The target was an Orc1-like AAA ATPase domain-containing protein from Planosporangium, possibly a single domain of it.

Target sequence: MLIVTDCDETVPVTEHLPGATSPDVYHDRWLDGRRQRLYTAREWLLAGGCALLYGPVGVGKSAALDMVTATAIQSRVLRWAPTVRDADRRFAFLVGLLGAVSPAELDAVTGPRRQVLAAAARGELALVAPDAVRLSVLSLFRALARSRPLLVVVDDLQWVDEASADVLRFVSSRVDDVPVQVAAAELVEPEGLPRRRALCPSPLLVVRLEPVGPTTA

Starting nanobody, numbered sequentially along the chain: QVQLVESGGGLVQAGGSLRLSCAASGRDSNIVMMGWFRQAPGKEREFVAVVFNYEGNTDYAHSVKGRFTISRDNAKNTVYLQMNSLKPEDTAVYYCAVLALDNRRGVYEYWGQGTQVTVSS

Predicted structure:
Amino acid sequence: MLIVTDCDETVPVTEHLPGATSPDVYHDRWLDGRRQRLYTAREWLLAGGCALLYGPVGVGKSAALDMVTATAIQSRVLRWAPTVRDADRRFAFLVGLLGAVSPAELDAVTGPRRQVLAAAARGELALVAPDAVRLSVLSLFRALARSRPLLVVVDDLQWVDEASADVLRFVSSRVDDVPVQVAAAELVEPEGLPRRRALCPSPLLVVRLEPVGPTTA
Amino acid sequence: QVQLVESGGGLVQAGGSLRLSCAASGRDSNIVMMGWFRQAPGKEREFVAVVFNYEGNTDYAHSVKGRFTISRDNAKNTVYLQMNSLKPEDTAVYYCAVLALDNRRGVYEYWGQGTQVTVSS
Repeated sequence: MLIVTDCDETVPVTEHLPGATSPDVYHDRWLDGRRQRLYTAREWLLAGGCALLYGPVGVGKSAALDMVTATAIQSRVLRWAPTVRDADRRFAFLVGLLGAVSPAELDAVTGPRRQVLAAAARGELALVAPDAVRLSVLSLFRALARSRPLLVVVDDLQWVDEASADVLRFVSSRVDDVPVQVAAAELVEPEGLPRRRALCPSPLLVVRLEPVGPTTA
Repeated sequence: QVQLVESGGGLVQAGGSLRLSCAASGRDSNIVMMGWFRQAPGKEREFVAVVFNYEGNTDYAHSVKGRFTISRDNAKNTVYLQMNSLKPEDTAVYYCAVLALDNRRGVYEYWGQGTQVTVSS
């Protein structure tokens, strides 16, 4: 006798409160493939989340980042890819990133914080106190996010200089009430984990990219 | 908060078809994707199919590609799993699942109670 049973077993609802500081979402059980991981990351950005793609040399991180961010046509996008030469230059990443901010956008920030951001436009942030840079960038990101979502896209996150990284970390923990998002790519060793997740706001989807390898042949 | 109610399970002969439904209700959650998982006795729960909320893309476990189809009725906030060419190895409890995003509180995985599918040879 075959019995069709209604499995009345209660399935736990997974909830991330108040452990929202539990940081990283790997949902491998949902998907097990590069293409679907990238679709998930793209949907994640469309839903208002942040994404960090990581992997070793040669896995196509830049192309994956482009694919994931391609539908952000309604966002204000700030994009920068620091180089290894920038990693030791105080605030080099922020100077590069903020180079795309217009004078009209700077005008949305008032008082002393605007003067700090104007110094960034002149490449002069190295002389500014770190706390002033932190507050000024936070004010700018909030201002840019008022009319439409702000998306910051960072290729080669590992080369962000430590002064800029400190600012991004500060800002990322203080934008949960506005639509500020980050999509980033980080180079790691072949079996390595990303080290710069804290530079991205929550909720953060962390996506491993694997080599397109002979195992599929 | 999202609440999930599955229906449509039952007993069917090999080669037959069933259609599972999952109605999602609730508020204040940004649904990223909806999907189906299954768990056979003594085995771990495994992925079956997913549909993405914003772009409508779908994906399937290799073992069900070509036989199962996931779809969504936007008006009813309901996801369906059409299962054709059923095999005894498809016998399992099928669970509806939702992955949702809350900007301030993180990621939530919601699960239904499950519905039994039994495929006789």

All structures and changes in binding described here were computed, and none was measured.

## Candidate 1: N53T

The swap N53T, in CDR2, lowered predicted affinity relative to the starting nanobody, which remained the template. Asn53 had hydrogen-bonded through its backbone to Glu43, on a target helix. Threonine has the same backbone, but its β-branched side chain may have disfavored the loop shape behind that bond. The candidate had no reliable modelled pose in which to check this.

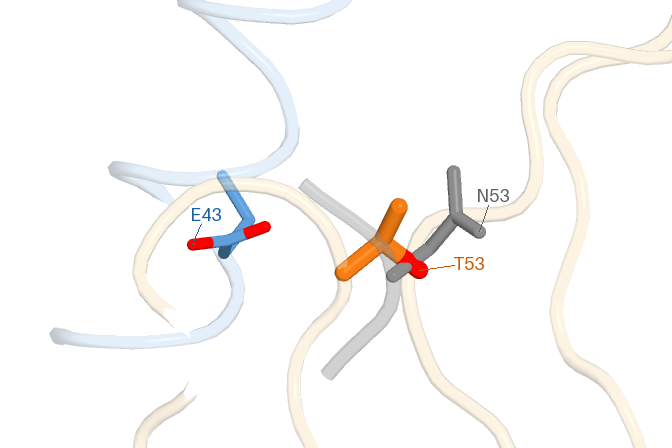
N53T beside target Glu43, with the old side chain in gray, the new one in orange and the target's residues in blue. Only one of the repeated predictions is pictured each time, with dashes for its possible hydrogen bonds; the description keeps to bonds found in a majority of the models.

## Candidate 2: E55I and E109D

With E55I in CDR2 and E109D in CDR3, the modelled interaction got weaker. Glu55 had formed a salt bridge with target Arg42, though it also lay near the like-charged Glu43. Glu109 had paired with target Arg29 and hydrogen-bonded to Trp30. Isoleucine cannot form a salt bridge and aspartate has a shorter reach, so either swap could have been responsible. The new contacts were uncertain.

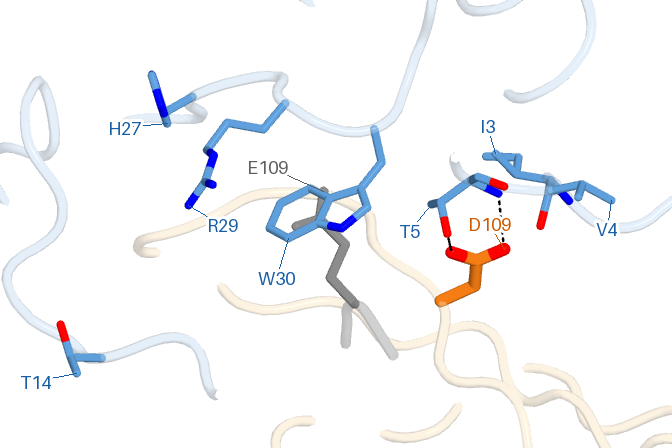
E109D with target residues including His27, Arg29 and Trp30.

## Candidate 3: L101R

L101R, in CDR3, was predicted to weaken binding. Leu101 had rested against the target's Trp44, Ala47 and Pro203, a largely nonpolar patch. The model could not place the arginine variant with confidence, but a long, charged side chain would plausibly have found little there to repay its loss of water.

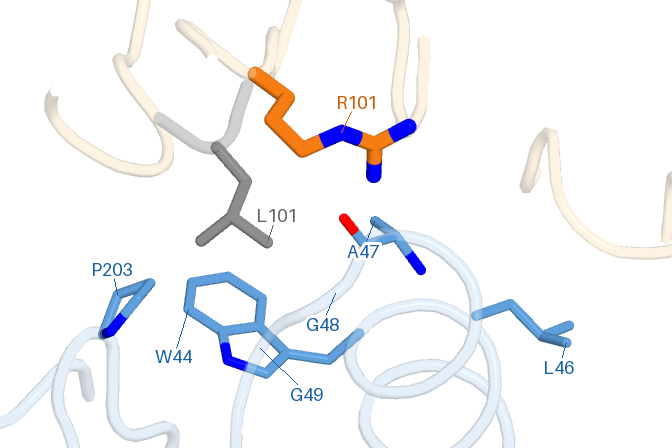
L101R, laid onto the template's pose, with target Trp44, Ala47 and Pro203.

## Candidate 4: F52K and L101D

Combining F52K in CDR2 with L101D gave a predicted loss. Phe52 had lain along target Tyr39, Thr40 and Glu43, while Leu101 had covered the patch around Trp44. Both swaps put a charge in place of a hydrophobic contact, a likely cost, although their effects could not be separated and no dependable pose emerged.

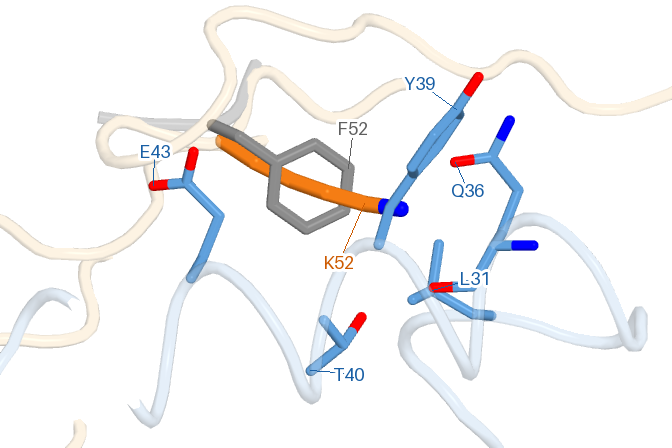
F52K, laid onto the template's pose, with target Tyr39, Thr40 and Glu43.

## Candidate 5: V50Y

The candidate carrying V50Y in CDR2 was less likely to bind, by the model. Val50 had shared the target's Trp30 with the nanobody's Met33, Phe37, Phe47, Ala97 and Leu99. A much larger tyrosine may have crowded this hydrophobic pocket, though the resulting complex was too uncertain to show a clash.

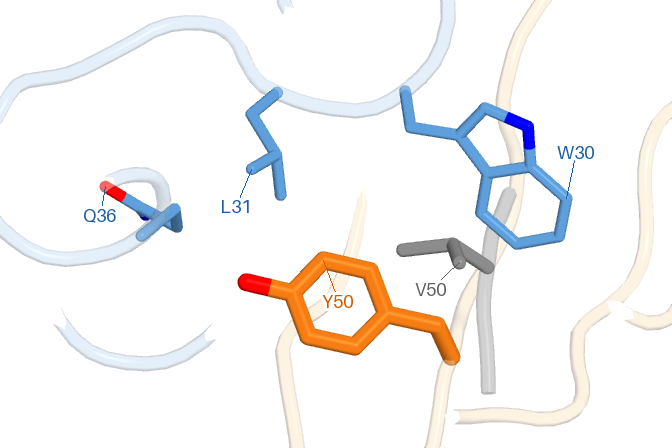
V50Y with target Trp30, Leu31 and Gln36.

## Candidate 6: V98N and L99Y

Predicted affinity fell with the CDR3 swaps V98N and L99Y. Leu99 had pressed against target Trp30, which Val98 only grazed. Extra bulk at 99 or a polar group at 98 could have disturbed the pocket, but the binding geometry was unresolved and neither swap was tried alone.

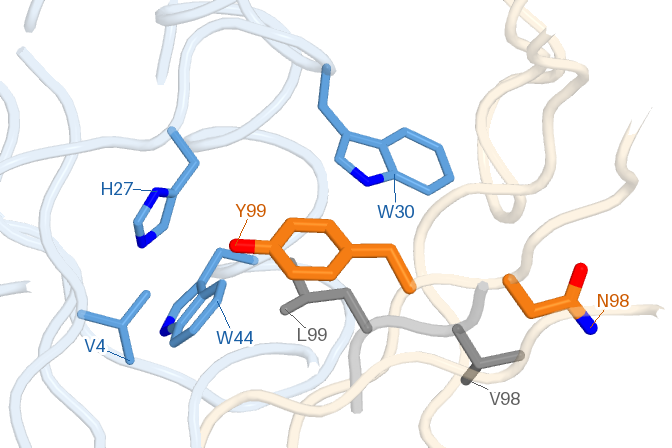
V98N and L99Y with target residues including Trp30 and Trp44.

## Candidate 7: N57Y and T58N

N57Y and T58N, both in CDR2, together weakened the modelled interaction. Asn57 had leaned on target Tyr39, whereas Thr58 had made no lasting contact. A second tyrosine might have stacked with the target's ring, but no trustworthy pose supported that, and the loss could have come from either swap.

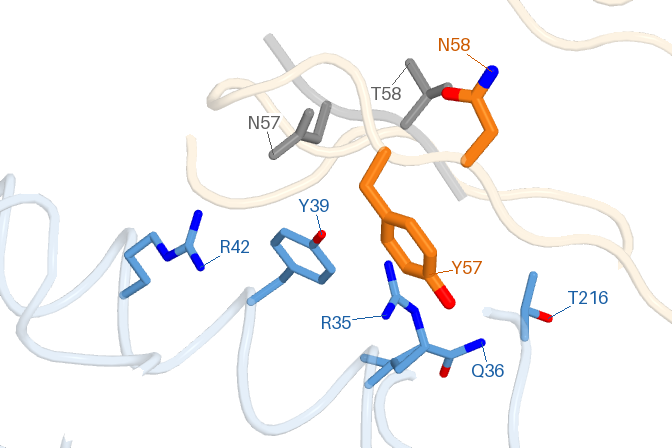
N57Y and T58N with target Arg35, Gln36, Tyr39 and Arg42.

## Candidate 8: R104K and Y108V

The CDR3 pair R104K and Y108V brought a predicted loss. Arg104 had only brushed target Asp176, and lysine kept its charge. Tyr108 had contacted target Thr14 and Leu17, which a small valine might not reach. Without a settled pose, neither swap could be singled out.

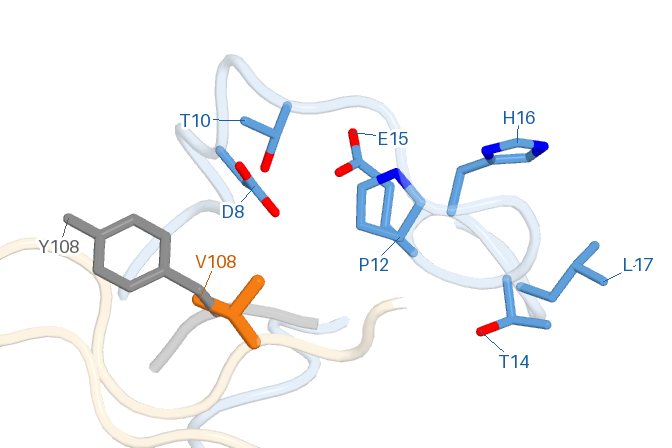
Y108V with target residues including Thr14, His16 and Leu17.

## Candidate 9: T58L

On its own, T58L was predicted to weaken binding. Thr58 had no consistent partner on the target, and the leucine variant could not be positioned reliably, so contacts did not explain the result. An effect on the nanobody's own CDR2 structure was one possibility.

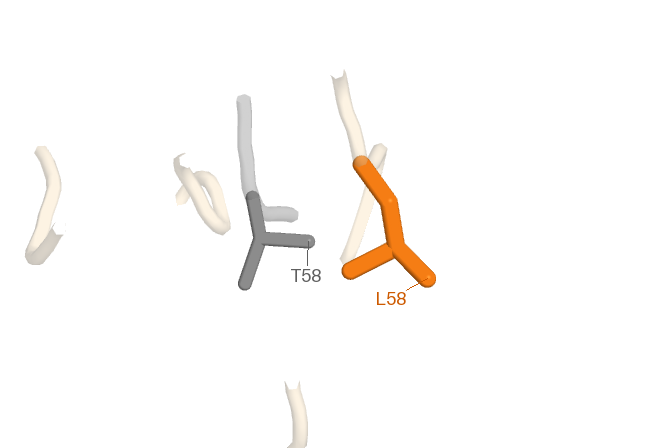
T58L, with no target residue close enough to be drawn.

## Candidate 10: R104T

R104T left the nanobody less likely to bind, by the model, and its placement was uncertain. Arg104 had made only a glancing contact with target Asp176. Threonine gave up both length and positive charge, but so faint a contact offered little explanation for the loss.

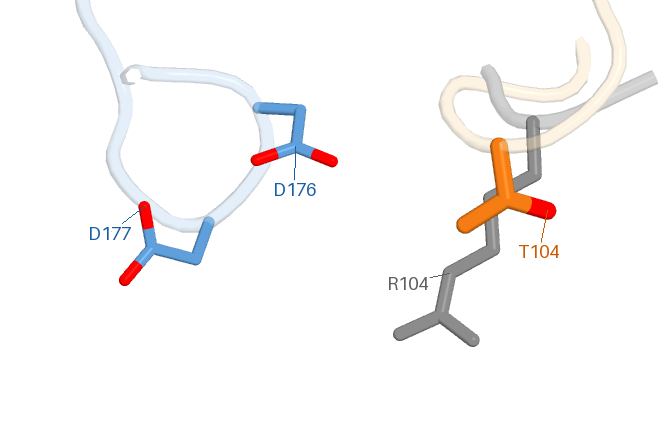
R104T near target Asp176 and Asp177.

## Candidate 11: N30V

Predicted affinity was lower with N30V in CDR1. Asn30 had hydrogen-bonded to the backbone of target Ala47, at the end of the helix. A valine side chain cannot make such a bond, which was a reasonable explanation, although the model gave no firm view of the new interface.

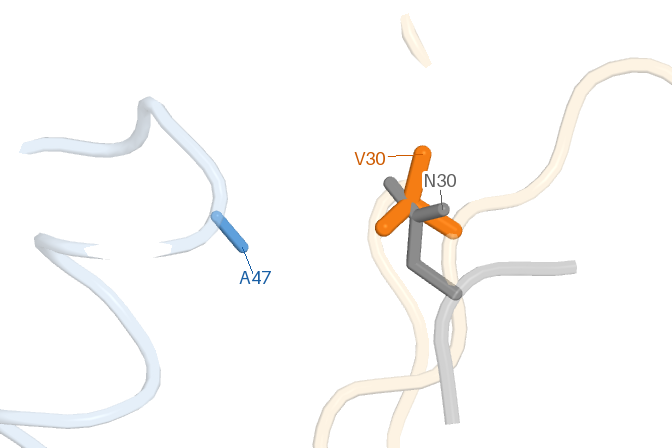
N30V beside target Ala47.

## Candidate 12: Y54W and E109K

The modelled interaction got weaker with Y54W in CDR2 and E109K. Tyr54 had bonded through its backbone to target Glu43 and lain against Glu43, Leu46 and Ala47. Lysine at 109 reversed the charge that had paired with target Arg29, making repulsion plausible. The larger ring at 54 could also have contributed, and the pose remained in doubt.

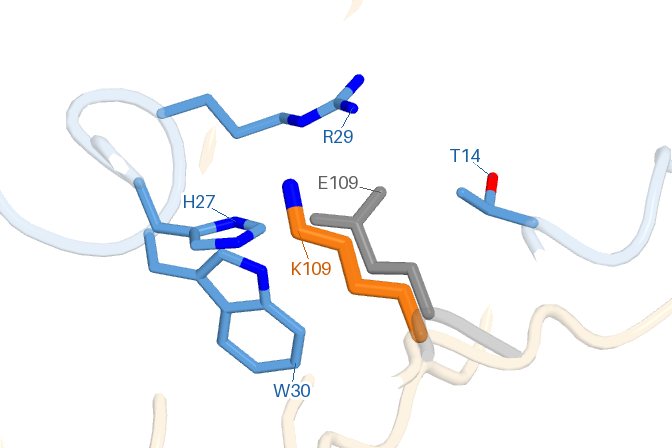
E109K, laid onto the template's pose, with target His27, Arg29 and Trp30.

## Candidate 13: R105K and E109D

R105K and E109D, both in CDR3, preserved charge but gave a predicted loss. Arg105 had held no stable contact, while Glu109 had engaged target Arg29 and Trp30. This second loss involving aspartate suggested that glutamate's length mattered, but each came with another swap and neither yielded a credible pose. The starting nanobody was still the template.

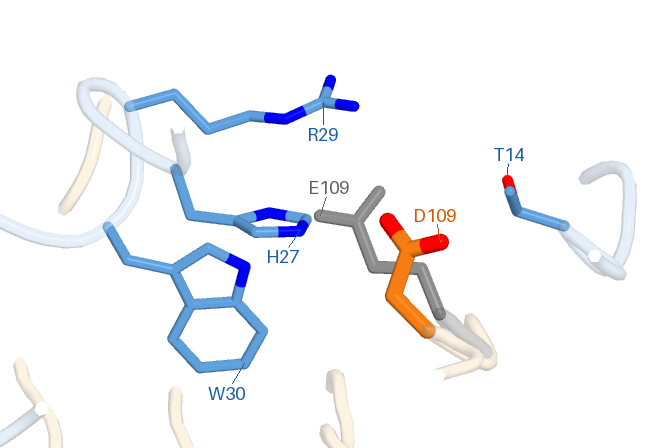
E109D, laid onto the template's pose, with target His27, Arg29 and Trp30.

## Candidate 14: G106K

G106K, in CDR3, produced a large predicted gain and became the template. Gly106 had just reached target Pro203, and Lys106 made no persistent contact at all. Instead the pose shifted, and the neighboring Arg105 settled against the target's Asp176 and Pro203 and hydrogen-bonded to the backbone of Val178. The benefit therefore appeared to be indirect. Replacing a flexible glycine may have favored a loop shape that presented the arginine to the target.

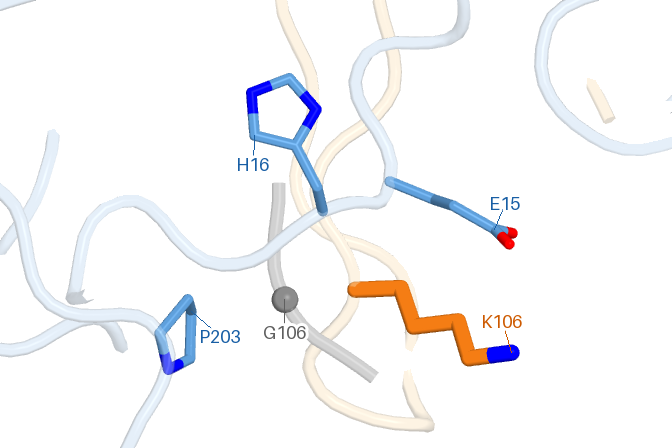
G106K with target Glu15, His16 and Pro203.

## Candidate 15: F52Y and V107A

Adding F52Y in CDR2 and V107A in CDR3 made the modelled interaction much stronger, and both passed into the template. Tyr52 kept the ring's contacts with target Tyr39, Thr40 and Glu43, lost the one with Leu31, and gained a hydrogen bond to the backbone of Gln36. Val107 had touched target Tyr26 and Trp44, whereas Ala107 touched only Trp44.

The pose shifted again, and Arg105 let go of target Val178 and Pro203. The added hydroxyl or a closer fit allowed by the smaller alanine could have helped, but the credit belonged to the pair.

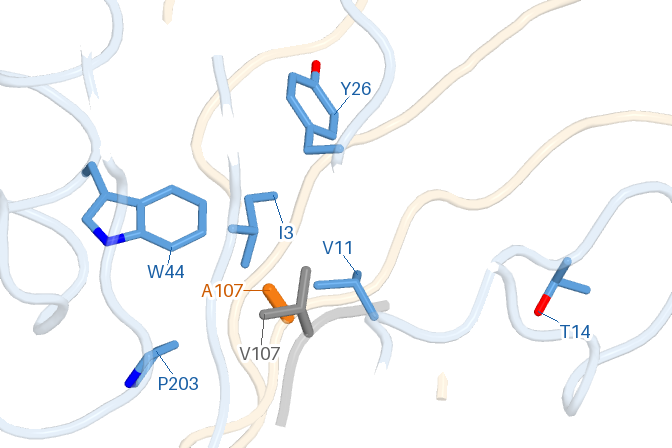
V107A with target residues including Tyr26, Trp44 and Pro203.

## Candidate 16: L101F

Predicted affinity was far lower with L101F, and the swap was dropped. Phe101 retained leucine's contacts with target Trp44, Ala47 and Pro203 and extended to Gly48 and Gly49, but the nanobody moved. Its Asn30 no longer packed against Ala47, and Tyr52 and Arg105 lost hydrogen bonds to the target backbone at Gln36 and Ser202, respectively.

New contacts appeared between Leu99 and target Trp30, Tyr108 and target Ala20, and Glu109 and target His27, but evidently did not compensate. The ring was probably too bulky for this patch, gaining local contact at the expense of the overall fit.

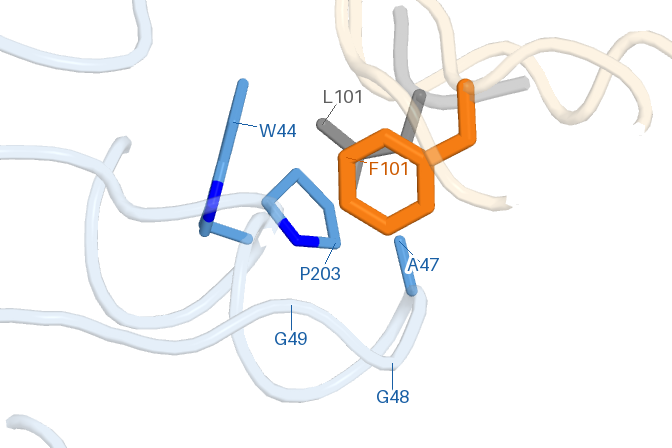
L101F with target Trp44, Ala47, Gly48, Gly49 and Pro203.

## Candidate 17: Y108N

Y108N left predicted affinity about the same, and the template kept its tyrosine. In this template, Tyr108 no longer had a regular partner on the target. Asn108 formed a hydrogen bond through its backbone to target Tyr26, with no clear net benefit. The ring thus seemed dispensable in this pose.

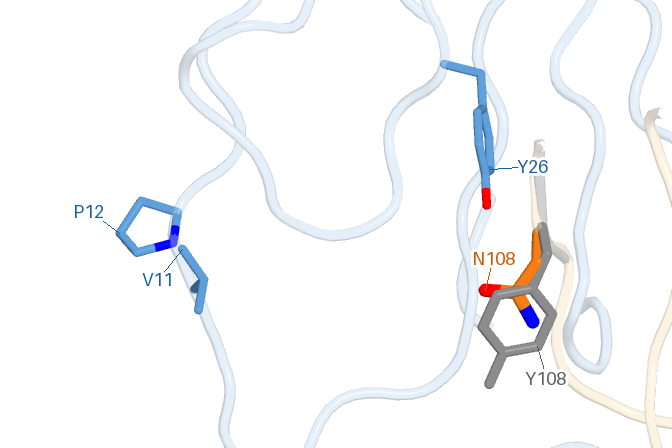
Y108N with target Val11, Pro12 and Tyr26.

## Candidate 18: N53W and L101I

Together, N53W and L101I were predicted to strengthen binding, and both were kept. Trp53 preserved the backbone hydrogen bond to target Glu43, and Ile101 met the same Trp44, Ala47 and Pro203 as leucine had. The contacts changed elsewhere. Arg105 regained target Val178 and Pro203, and Glu55 reached target Thr71, while Tyr52 lost its bond to Gln36 and Tyr54 its packing against Glu43 and Ala47.

Small adjustments of the two loops may have accounted for the gain, which could not be assigned to either swap. The result did suggest that position 53 could accept a large side chain and that the Tyr52 hydrogen bond was not essential.

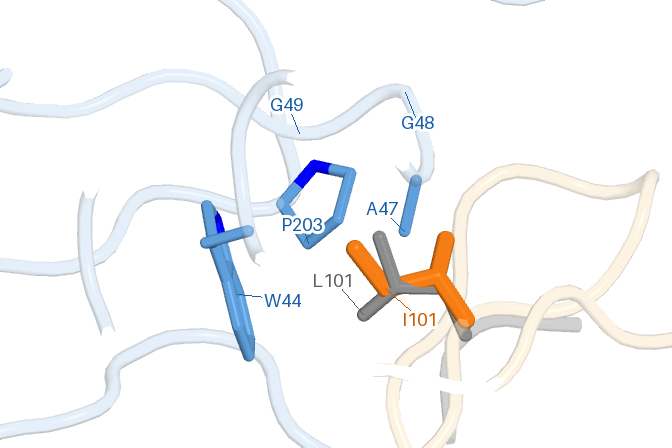
L101I with target residues including Trp44, Ala47 and Pro203.

## The resulting design

Candidate 18 was the best design overall, carrying F52Y, N53W, L101I, G106K and V107A. Its interface was modelled with confidence, and its predicted affinity was far higher than that of the starting nanobody.

Final sequence: QVQLVESGGGLVQAGGSLRLSCAASGRDSNIVMMGWFRQAPGKEREFVAVVYWYEGNTDYAHSVKGRFTISRDNAKNTVYLQMNSLKPEDTAVYYCAVLAIDNRRKAYEYWGQGTQVTVSS

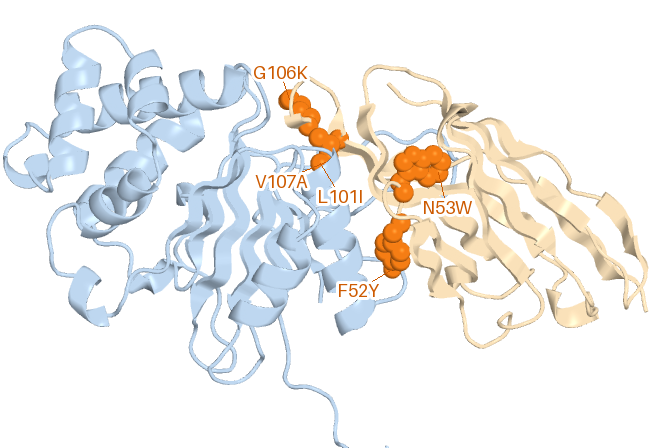
The final complex, with the target in pale blue, the nanobody in pale orange and the side chains that differ from the start as orange spheres.

## What the target wants

The predictions favored a hydrophobic pocket around the target's Trp30, formed by the nanobody's Met33, Phe37, Phe47, Val50 and Ala97, with Glu109 supplying a hydrogen bond. Along the target helix, they favored an aromatic ring at nanobody position 52 against Tyr39, Thr40 and Glu43, and a CDR2 backbone at 53 to 55 able to bond to Glu43. The nanobody's Glu55 and Asp59 matched target Arg42 and Arg35, and its Asn30 bonded to the backbone of Ala47.

The target's Trp44, Ala47 and Pro203 suited a medium-sized aliphatic residue at 101, leucine or isoleucine, with Leu99 and a small Ala107 also meeting Trp44. Lysine in place of glycine at 106 gave the only predicted gain traced to a single swap, apparently by helping Arg105 reach the target around Asp176 and Val178.

The predictions argued against a charge or a phenyl ring at 101, tyrosine at 50, threonine at 53 or 104, valine at 30 and leucine at 58. Removing the charge at 55, shortening or reversing the acid at 109 and placing lysine at 52 also looked unfavorable, although those were tried only alongside other swaps.